# Editing a minibinder against actin-related protein 2/3 complex subunit 3

The target is avian actin-related protein 2/3 complex subunit 3.

Target sequence: AYHSTLMDSDTKLIGNMALLPIRSQFKGPAPRETKDTDIIDEAIYYFKANVFFKNYEIKNEADRTLIYVTLYISECLKKLQKCNSKGQGEKEMYTLGITNFPIPGEPGFPLNAIYAKPANKQEEEVMRAYLQQLRQETGLRLCEKVFDPQSDKPSKWWICFVKRQFMNKSLSGPGQ

Starting binder sequence: DLIDAVVEILDAILEKGISAEEAEKLAKKYKLSEEAAEILAKFAEGYNEAKRKGDKSSDYIRENAGYKLIADLFEALEKQ

The predicted pose of the binder on its target:
């Protein structure tokens, strides 16, 4: 499986996840990324290679951030497959991005065995805000990739992965 | 169904350790392009070499390069 290349010695952590910089129009705790590529670009580009694998050995804390965004892309595709236009897709991604998904340590988070819960209430608030910021930005960018500009419909080259389940896990919870 | 063919060949490489030559033949049998067949063969060669050496740190380096090749494969297939 592909592993993130974005971890460095100055990267801050939230729990045992890397608090990686992103280019974002959404307010939140992520540092501003000045480089051309961030963790969201990395997750989108390698999604099709990684989504097939049921096992993933984490190399460092950036991989936990990569895993989260990868799982969220799967949630996005489930919604986008039902959309009839890019505009509809953008509205659906806005709603999904502000949905209150469980965070590490909460019931329903799929990977509690390998993610650390927040150490205190302040860290919990930062983690929740960071993950929401990641979701909002991912959904926005994914709409630019998924919709065929000629047909304005979701591309089959993305929607064909809706039934794949990275690491046999889902952010929307067991049995969904 | 090109995606199903790629997944089947990847599974054969990862689980059964098929050779680069076998991966290439399967790719041609499923009517994948010459480029796709070459990428899958290169992936099989690198994966099998890493397993043969038994070096787990080397395995991760080769697998990461291999999954870059597979990401590039899907980009190429989308444009066919």

All structures and binding effects described here are computed, not measured.

## Design 1: Tyr67Phe + Glu78Ile

Tyr67Phe + Glu78Ile lowers predicted affinity relative to the template, meaning the best design so far, here the starting binder. In the template's helix 4, Tyr67 lies against target Ala1, Tyr2, Ala49 and Phe53, while Glu78 forms a salt bridge with target Lys48 and touches Trp157. The edits remove a hydroxyl and a negative charge. Either loss could matter, but the variant cannot be placed reliably on the target, so its contacts are unknown.

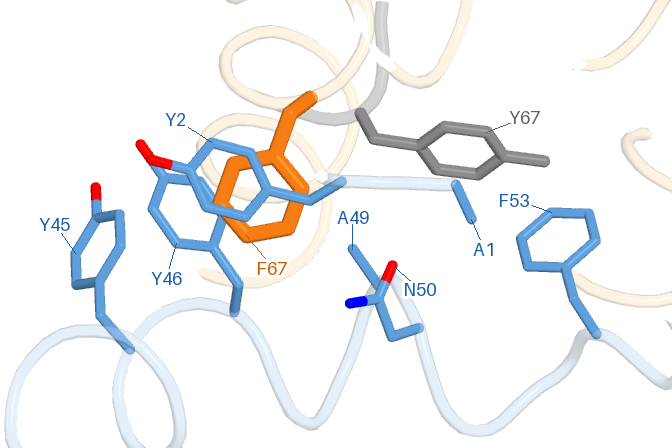
Tyr67Phe overlaid on the template's pose, with the old side chain gray, the new one orange and target residues, including Tyr2, Ala49 and Phe53, blue. Here and below, any dashes link polar atoms that lie close in one sampled model; the text follows the consensus of the predictions, so the two can differ.

## Design 2: Asn64His + Glu78Phe

With Asn64His + Glu78Phe, predicted affinity decreases. The template's Asn64, in helix 4, rests on target Tyr2 and hydrogen-bonds to the backbone of target His3. No dependable complex emerges for the variant. Phenylalanine might suit the target's aromatic Trp157, but it cannot form the salt bridge with Lys48, a plausible cost.

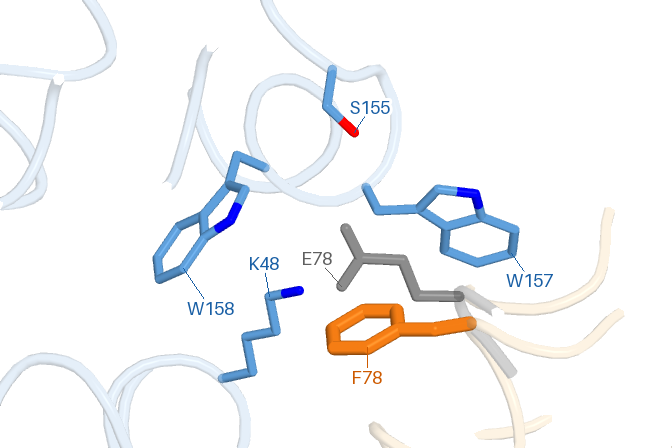
Glu78Phe overlaid on the template's pose, near target Lys48, Ser155 and Trp157.

## Design 3: Ile3Val + Ile70Arg

Ile3Val + Ile70Arg is expected to give a weaker binder. Binder Ile3, in helix 1, contacts target Trp157 and Cys160, and Ile70, in helix 4, covers target Ala49. Valine offers less nonpolar surface, while arginine brings a long, charged side chain to a hydrophobic contact. Both are possible explanations, though the variant's binding mode is uncertain.

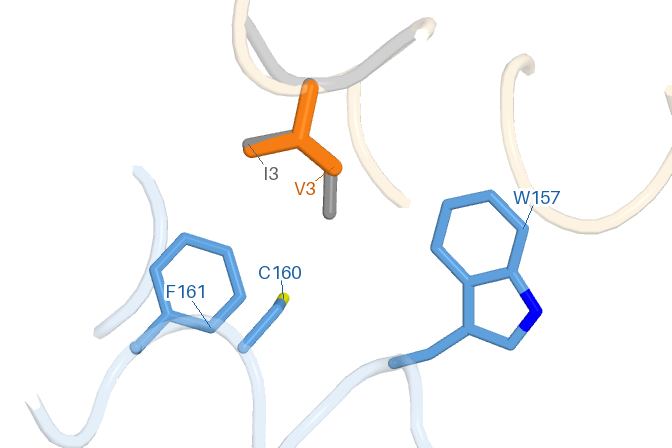
Ile3Val overlaid on the template's pose, beside target Trp157, Cys160 and Phe161.

## Design 4: Asn64Arg + Leu77Val

Predicted affinity is about the same with Asn64Arg + Leu77Val, so the template stays. Arg64 gives up asparagine's contacts with target Tyr2 and His3, whereas Val77, in helix 4, still reaches target Trp157. The binder shifts, bringing its Arg62 against target His3 and Glu57 but drawing its Tyr67 away from target Ala1 and Phe53. Gains and losses may roughly cancel.

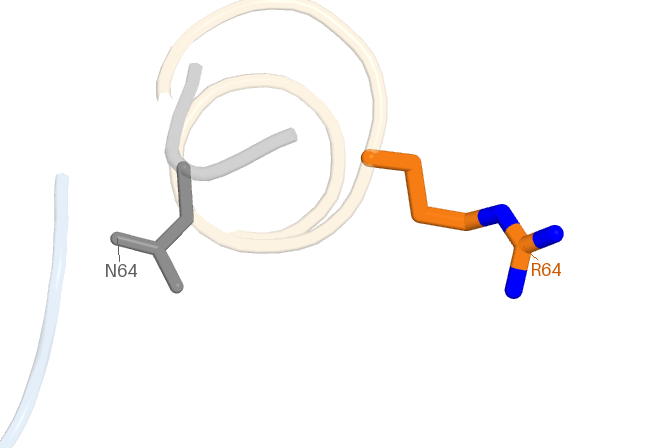
Asn64Arg with the template overlaid on the new pose and no target residue near enough to draw.

## Design 5: Val7Leu + Glu63Trp

Val7Leu + Glu63Trp raises predicted affinity greatly, and this design becomes the template. In helix 1, Val7 contacts only target Phe52, but the longer leucine also reaches Cys160 and Phe161. Loop residue Glu63 merely grazes target Ala1, and Trp63 finds no lasting partner. Elsewhere, binder Leu2 and Phe74 gain contact with target Trp157, and binder Glu78 hydrogen-bonds to target Ser155. Fuller hydrophobic packing by Leu7 is an attractive explanation, although neither edit is tested alone.

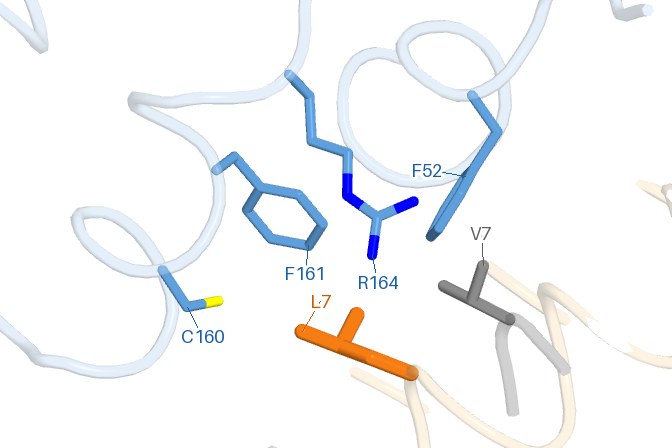
Val7Leu among target Phe52, Cys160, Phe161 and Arg164.

## Design 6: Ile3Leu + Asn64Ser

For Ile3Leu + Asn64Ser, predicted affinity is far lower. Leu3 keeps isoleucine's target partners, Lys156, Trp157 and Cys160, but the shorter Ser64 loses target Tyr2 and the hydrogen bond to His3. Binder Leu7 also separates from target Cys160 and Phe161, and binder Tyr47 from target Phe53. Even conservative edits can apparently loosen packing beyond their own positions.

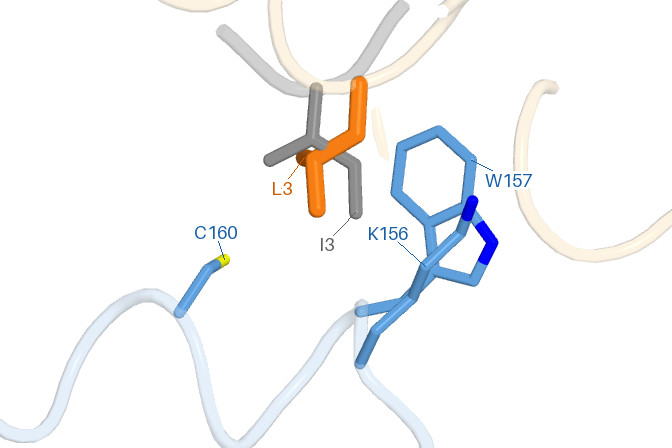
Ile3Leu beside target Lys156, Trp157 and Cys160.

## Design 7: Tyr47Leu + Glu78Met

The design with Tyr47Leu + Glu78Met is expected to be a much weaker binder. In the template, Tyr47 in helix 3 leans on target Phe53, and Glu78 engages target Lys48, Ser155 and Trp157. The variant has no trustworthy placement to inspect. Chemistry suggests that leucine sacrifices an aromatic contact and that methionine cannot reproduce glutamate's polar interactions.

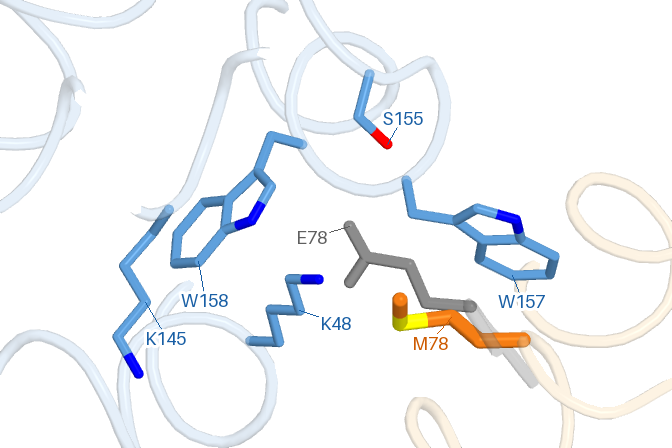
Glu78Met overlaid on the template's pose, near target Lys48, Ser155 and Trp157.

## Design 8: Ile3Pro + Ala71Ile

With Ile3Pro + Ala71Ile, predicted affinity increases, and both edits enter the template. Pro3 retains contact with target Lys156, Trp157 and Cys160; proline is often tolerated at the start of a helix, where its missing amide hydrogen matters little. In helix 4, Ile71 adds target Ala49 to alanine's partners, Tyr45 and Tyr46. Binder Val6, Leu7 and Tyr67 newly reach target Trp157, Arg164 and Tyr46, respectively. This broader packing may outweigh the contacts lost by binder Tyr47 and Asn64.

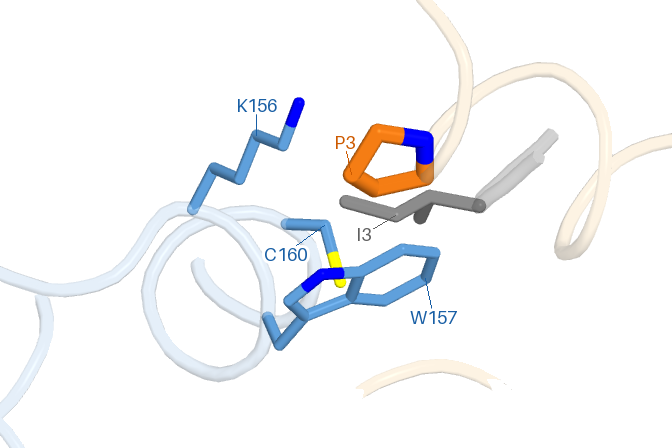
Ile3Pro next to target Lys156, Trp157 and Cys160.

## Design 9: Leu2Met + Leu77Glu

Leu2Met + Leu77Glu sharply decreases predicted affinity. Both binder positions, in helices 1 and 4, touch target Trp157 before and after, so the contacts alone do not explain the drop. One possibility is that glutamate pays to shed water beside the indole ring without gaining a charged partner.

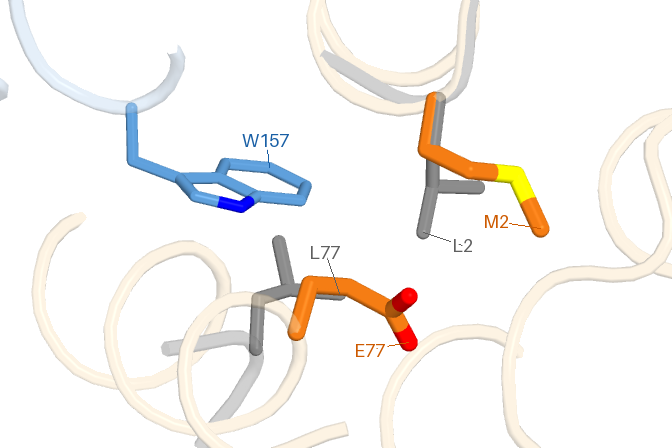
Leu2Met + Leu77Glu around target Trp157.

## Design 10: Pro3Met + Tyr67Thr

Predicted affinity is lower with Pro3Met + Tyr67Thr. Met3 holds target Trp157 and Cys160 but loses Lys156, while Thr67 keeps target Tyr2 and Tyr46 and trades Ala1 for Ala49. Binder Leu2 and Val6 leave target Trp157, and Leu7 leaves target Cys160. A new salt bridge from binder Glu15 to target Lys54 seems insufficient to offset the poorer packing.

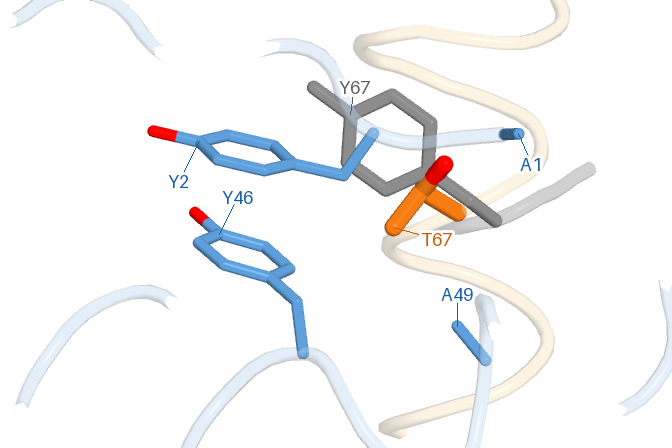
Tyr67Thr with target Ala1, Tyr2, Tyr46 and Ala49.

## Design 11: Leu10Phe + Glu78Ile

Leu10Phe + Glu78Ile yields a far lower predicted affinity. Binder position 10, in helix 1, meets target Phe52 with either side chain. Ile78, however, only brushes target Lys48, losing both the salt bridge and the contact with Trp157. This fits the earlier replacements of Glu78, although the bulkier Phe10 may contribute.

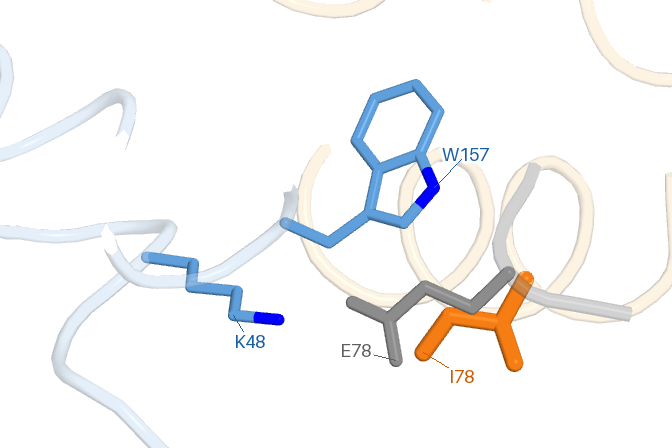
Glu78Ile near target Lys48 and Trp157.

## Design 12: Asp59Gln + Tyr60Asn

Asp59Gln + Tyr60Asn leaves predicted affinity essentially unchanged and is not carried forward. Both original loop residues only skim target His3. Gln59 makes no persistent contact, and Asn60 lightly touches target Ala1, Asn55 and Glu57. Exchanging such marginal contacts probably gains and costs little.

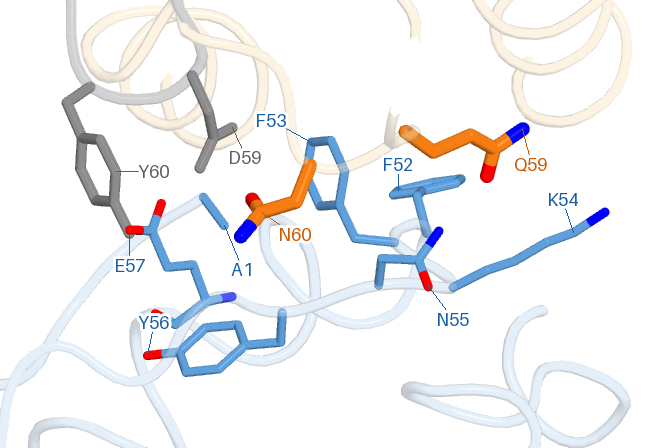
Asp59Gln + Tyr60Asn with the template overlaid on the new pose, near target Ala1, Asn55 and Glu57.

## Design 13: Phe74Asp + Glu78Val

From Phe74Asp + Glu78Val, a much weaker binder is expected. The template's Phe74, in helix 4, nestles against target Lys48, Trp157 and Phe161, one turn from the Glu78 salt bridge. The variant cannot be positioned with confidence. Swapping the ring for a small charged group while removing the neighbouring ion pair probably undermines this whole patch.

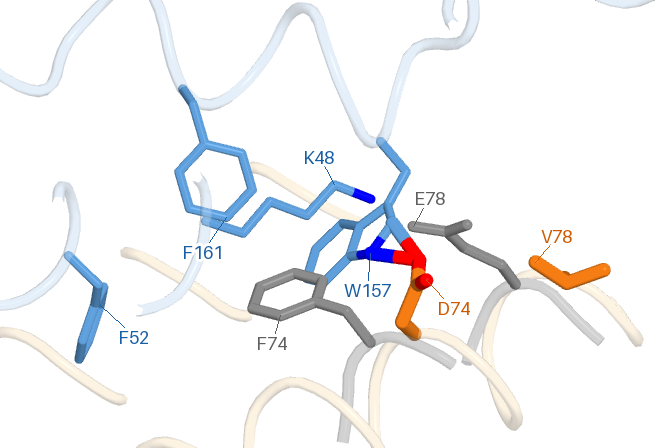
Phe74Asp + Glu78Val with target Lys48, Phe52, Trp157 and Phe161.

## Design 14: Asn64Tyr + Phe74Ile

With Asn64Tyr + Phe74Ile, predicted affinity decreases steeply. Binder position 64 has no stable target partner before or after. Ile74 still meets target Lys48 and Trp157 but no longer reaches Phe161, and the binder shifts. Hydrophobicity alone may be insufficient here without the ring's reach, though an effect of Tyr64 cannot be excluded.

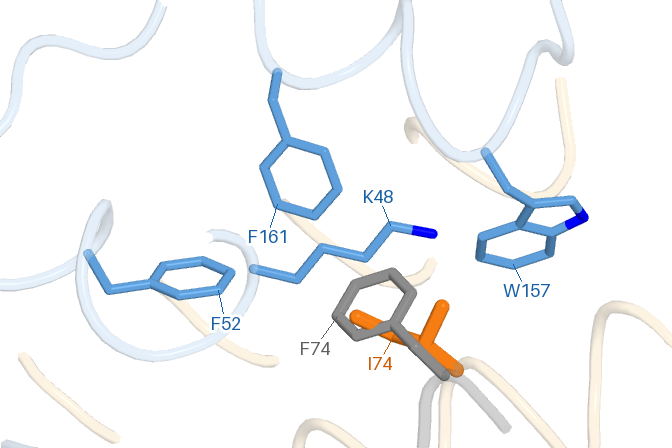
Phe74Ile among target Lys48, Phe52, Trp157 and Phe161.

## Design 15: Asp59Pro + Ile71Leu

Asp59Pro + Ile71Leu is expected to bind about as strongly as the template, which is retained. Leu71 covers the same target residues as isoleucine, Tyr45, Tyr46 and Ala49, suggesting that this surface accepts either branching pattern. Pro59 loses only a faint contact with target His3, and binder Tyr60 settles against target Phe53.

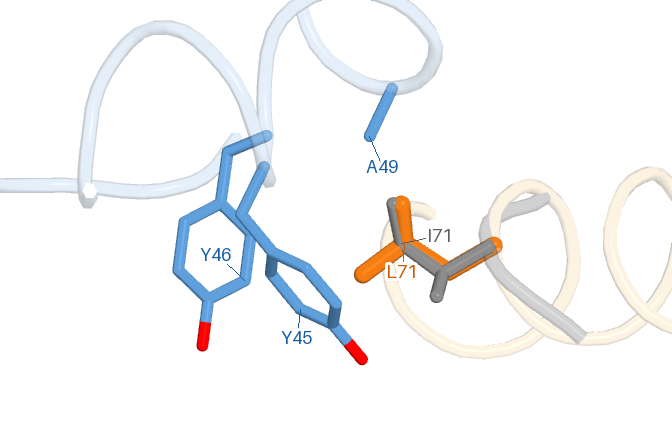
Ile71Leu beside target Tyr45, Tyr46 and Ala49.

## Design 16: Leu10Tyr + Tyr67Glu

Predicted affinity decreases with Leu10Tyr + Tyr67Glu. Tyr10 preserves leucine's contact with target Phe52, but Glu67 keeps only target Tyr2, losing Ala1 and Tyr46. Binder Leu14 and Ile70 also part from target Phe52, and Leu7 from target Arg164. Glutamate is probably a poor substitute for a ring among tyrosines, and the larger Tyr10 may displace its neighbours.

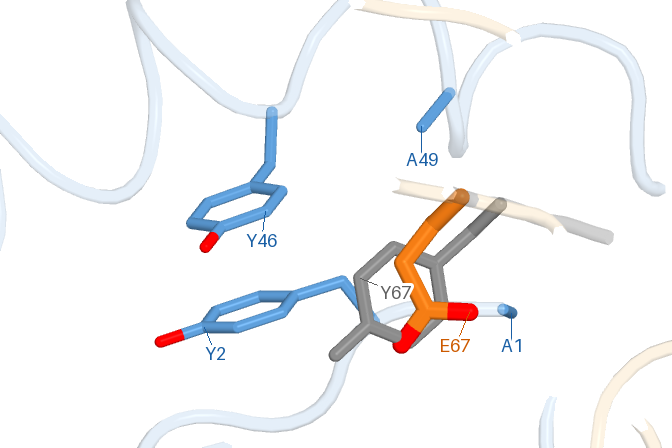
Tyr67Glu near target Ala1, Tyr2, Tyr46 and Ala49.

## Design 17: Ile70Leu + Leu77Ala

Ile70Leu + Leu77Ala gives higher predicted affinity and is carried forward. Leu70 keeps target Ala49 but loses Phe52, and the small Ala77 still touches target Trp157. Binder Asp1 gains a salt bridge with target Lys156, and Asp59 a hydrogen bond to target Asn55, while Leu7 and Leu14 lose target Phe161 and Phe52, respectively. The edited residues gain no partners, so the benefit may be indirect.

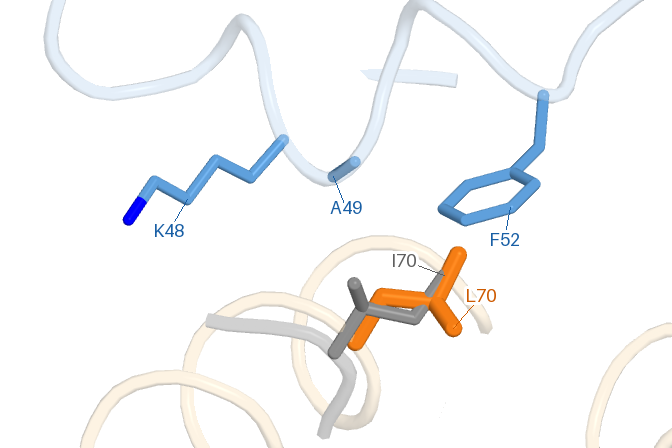
Ile70Leu with target Lys48, Ala49 and Phe52.

## The resulting binder

Design 17 is the best overall, with far higher predicted affinity than the start and a confidently modelled interface. It carries Ile3Pro + Val7Leu + Glu63Trp + Ile70Leu + Ala71Ile + Leu77Ala.

Final sequence: DLPDAVLEILDAILEKGISAEEAEKLAKKYKLSEEAAEILAKFAEGYNEAKRKGDKSSDYIRWNAGYKLLIDLFEAAEKQ

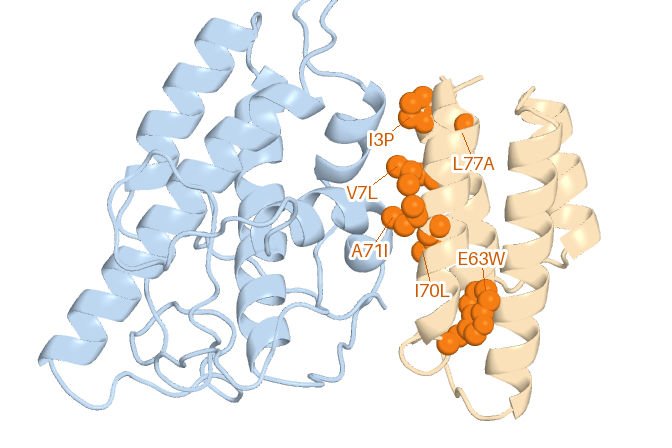
The final complex, with the target pale blue, the binder pale orange and side chains that differ from the start as orange spheres.

## What this target wants from a binder

The predictions favor hydrophobic coverage of the target's Tyr45, Tyr46, Ala49, Phe52, Trp157, Cys160 and Phe161 by binder helices 1 and 4. Because every edit comes paired with another, preferences at single positions remain inferences.

On helix 1, the favored arrangement gathers Leu2, Pro3 and Val6 around target Trp157, with Leu7 spanning target Phe52 and Cys160 and Leu10 alongside. On helix 4, it has tyrosine at 67, leucine at 70, isoleucine or leucine at 71, phenylalanine at 74 and a nonpolar residue at 77, where alanine suffices. Glutamate at 78 pairs with target Lys48, and every design replacing it has lower predicted affinity. Binder loop positions 59 and 60 appear more permissive.

The predictions argue against charges at binder positions 67, 70, 74 and 77, aromatic rings at 10, smaller side chains at 67 and 74, and hydrophobic replacements for Glu78.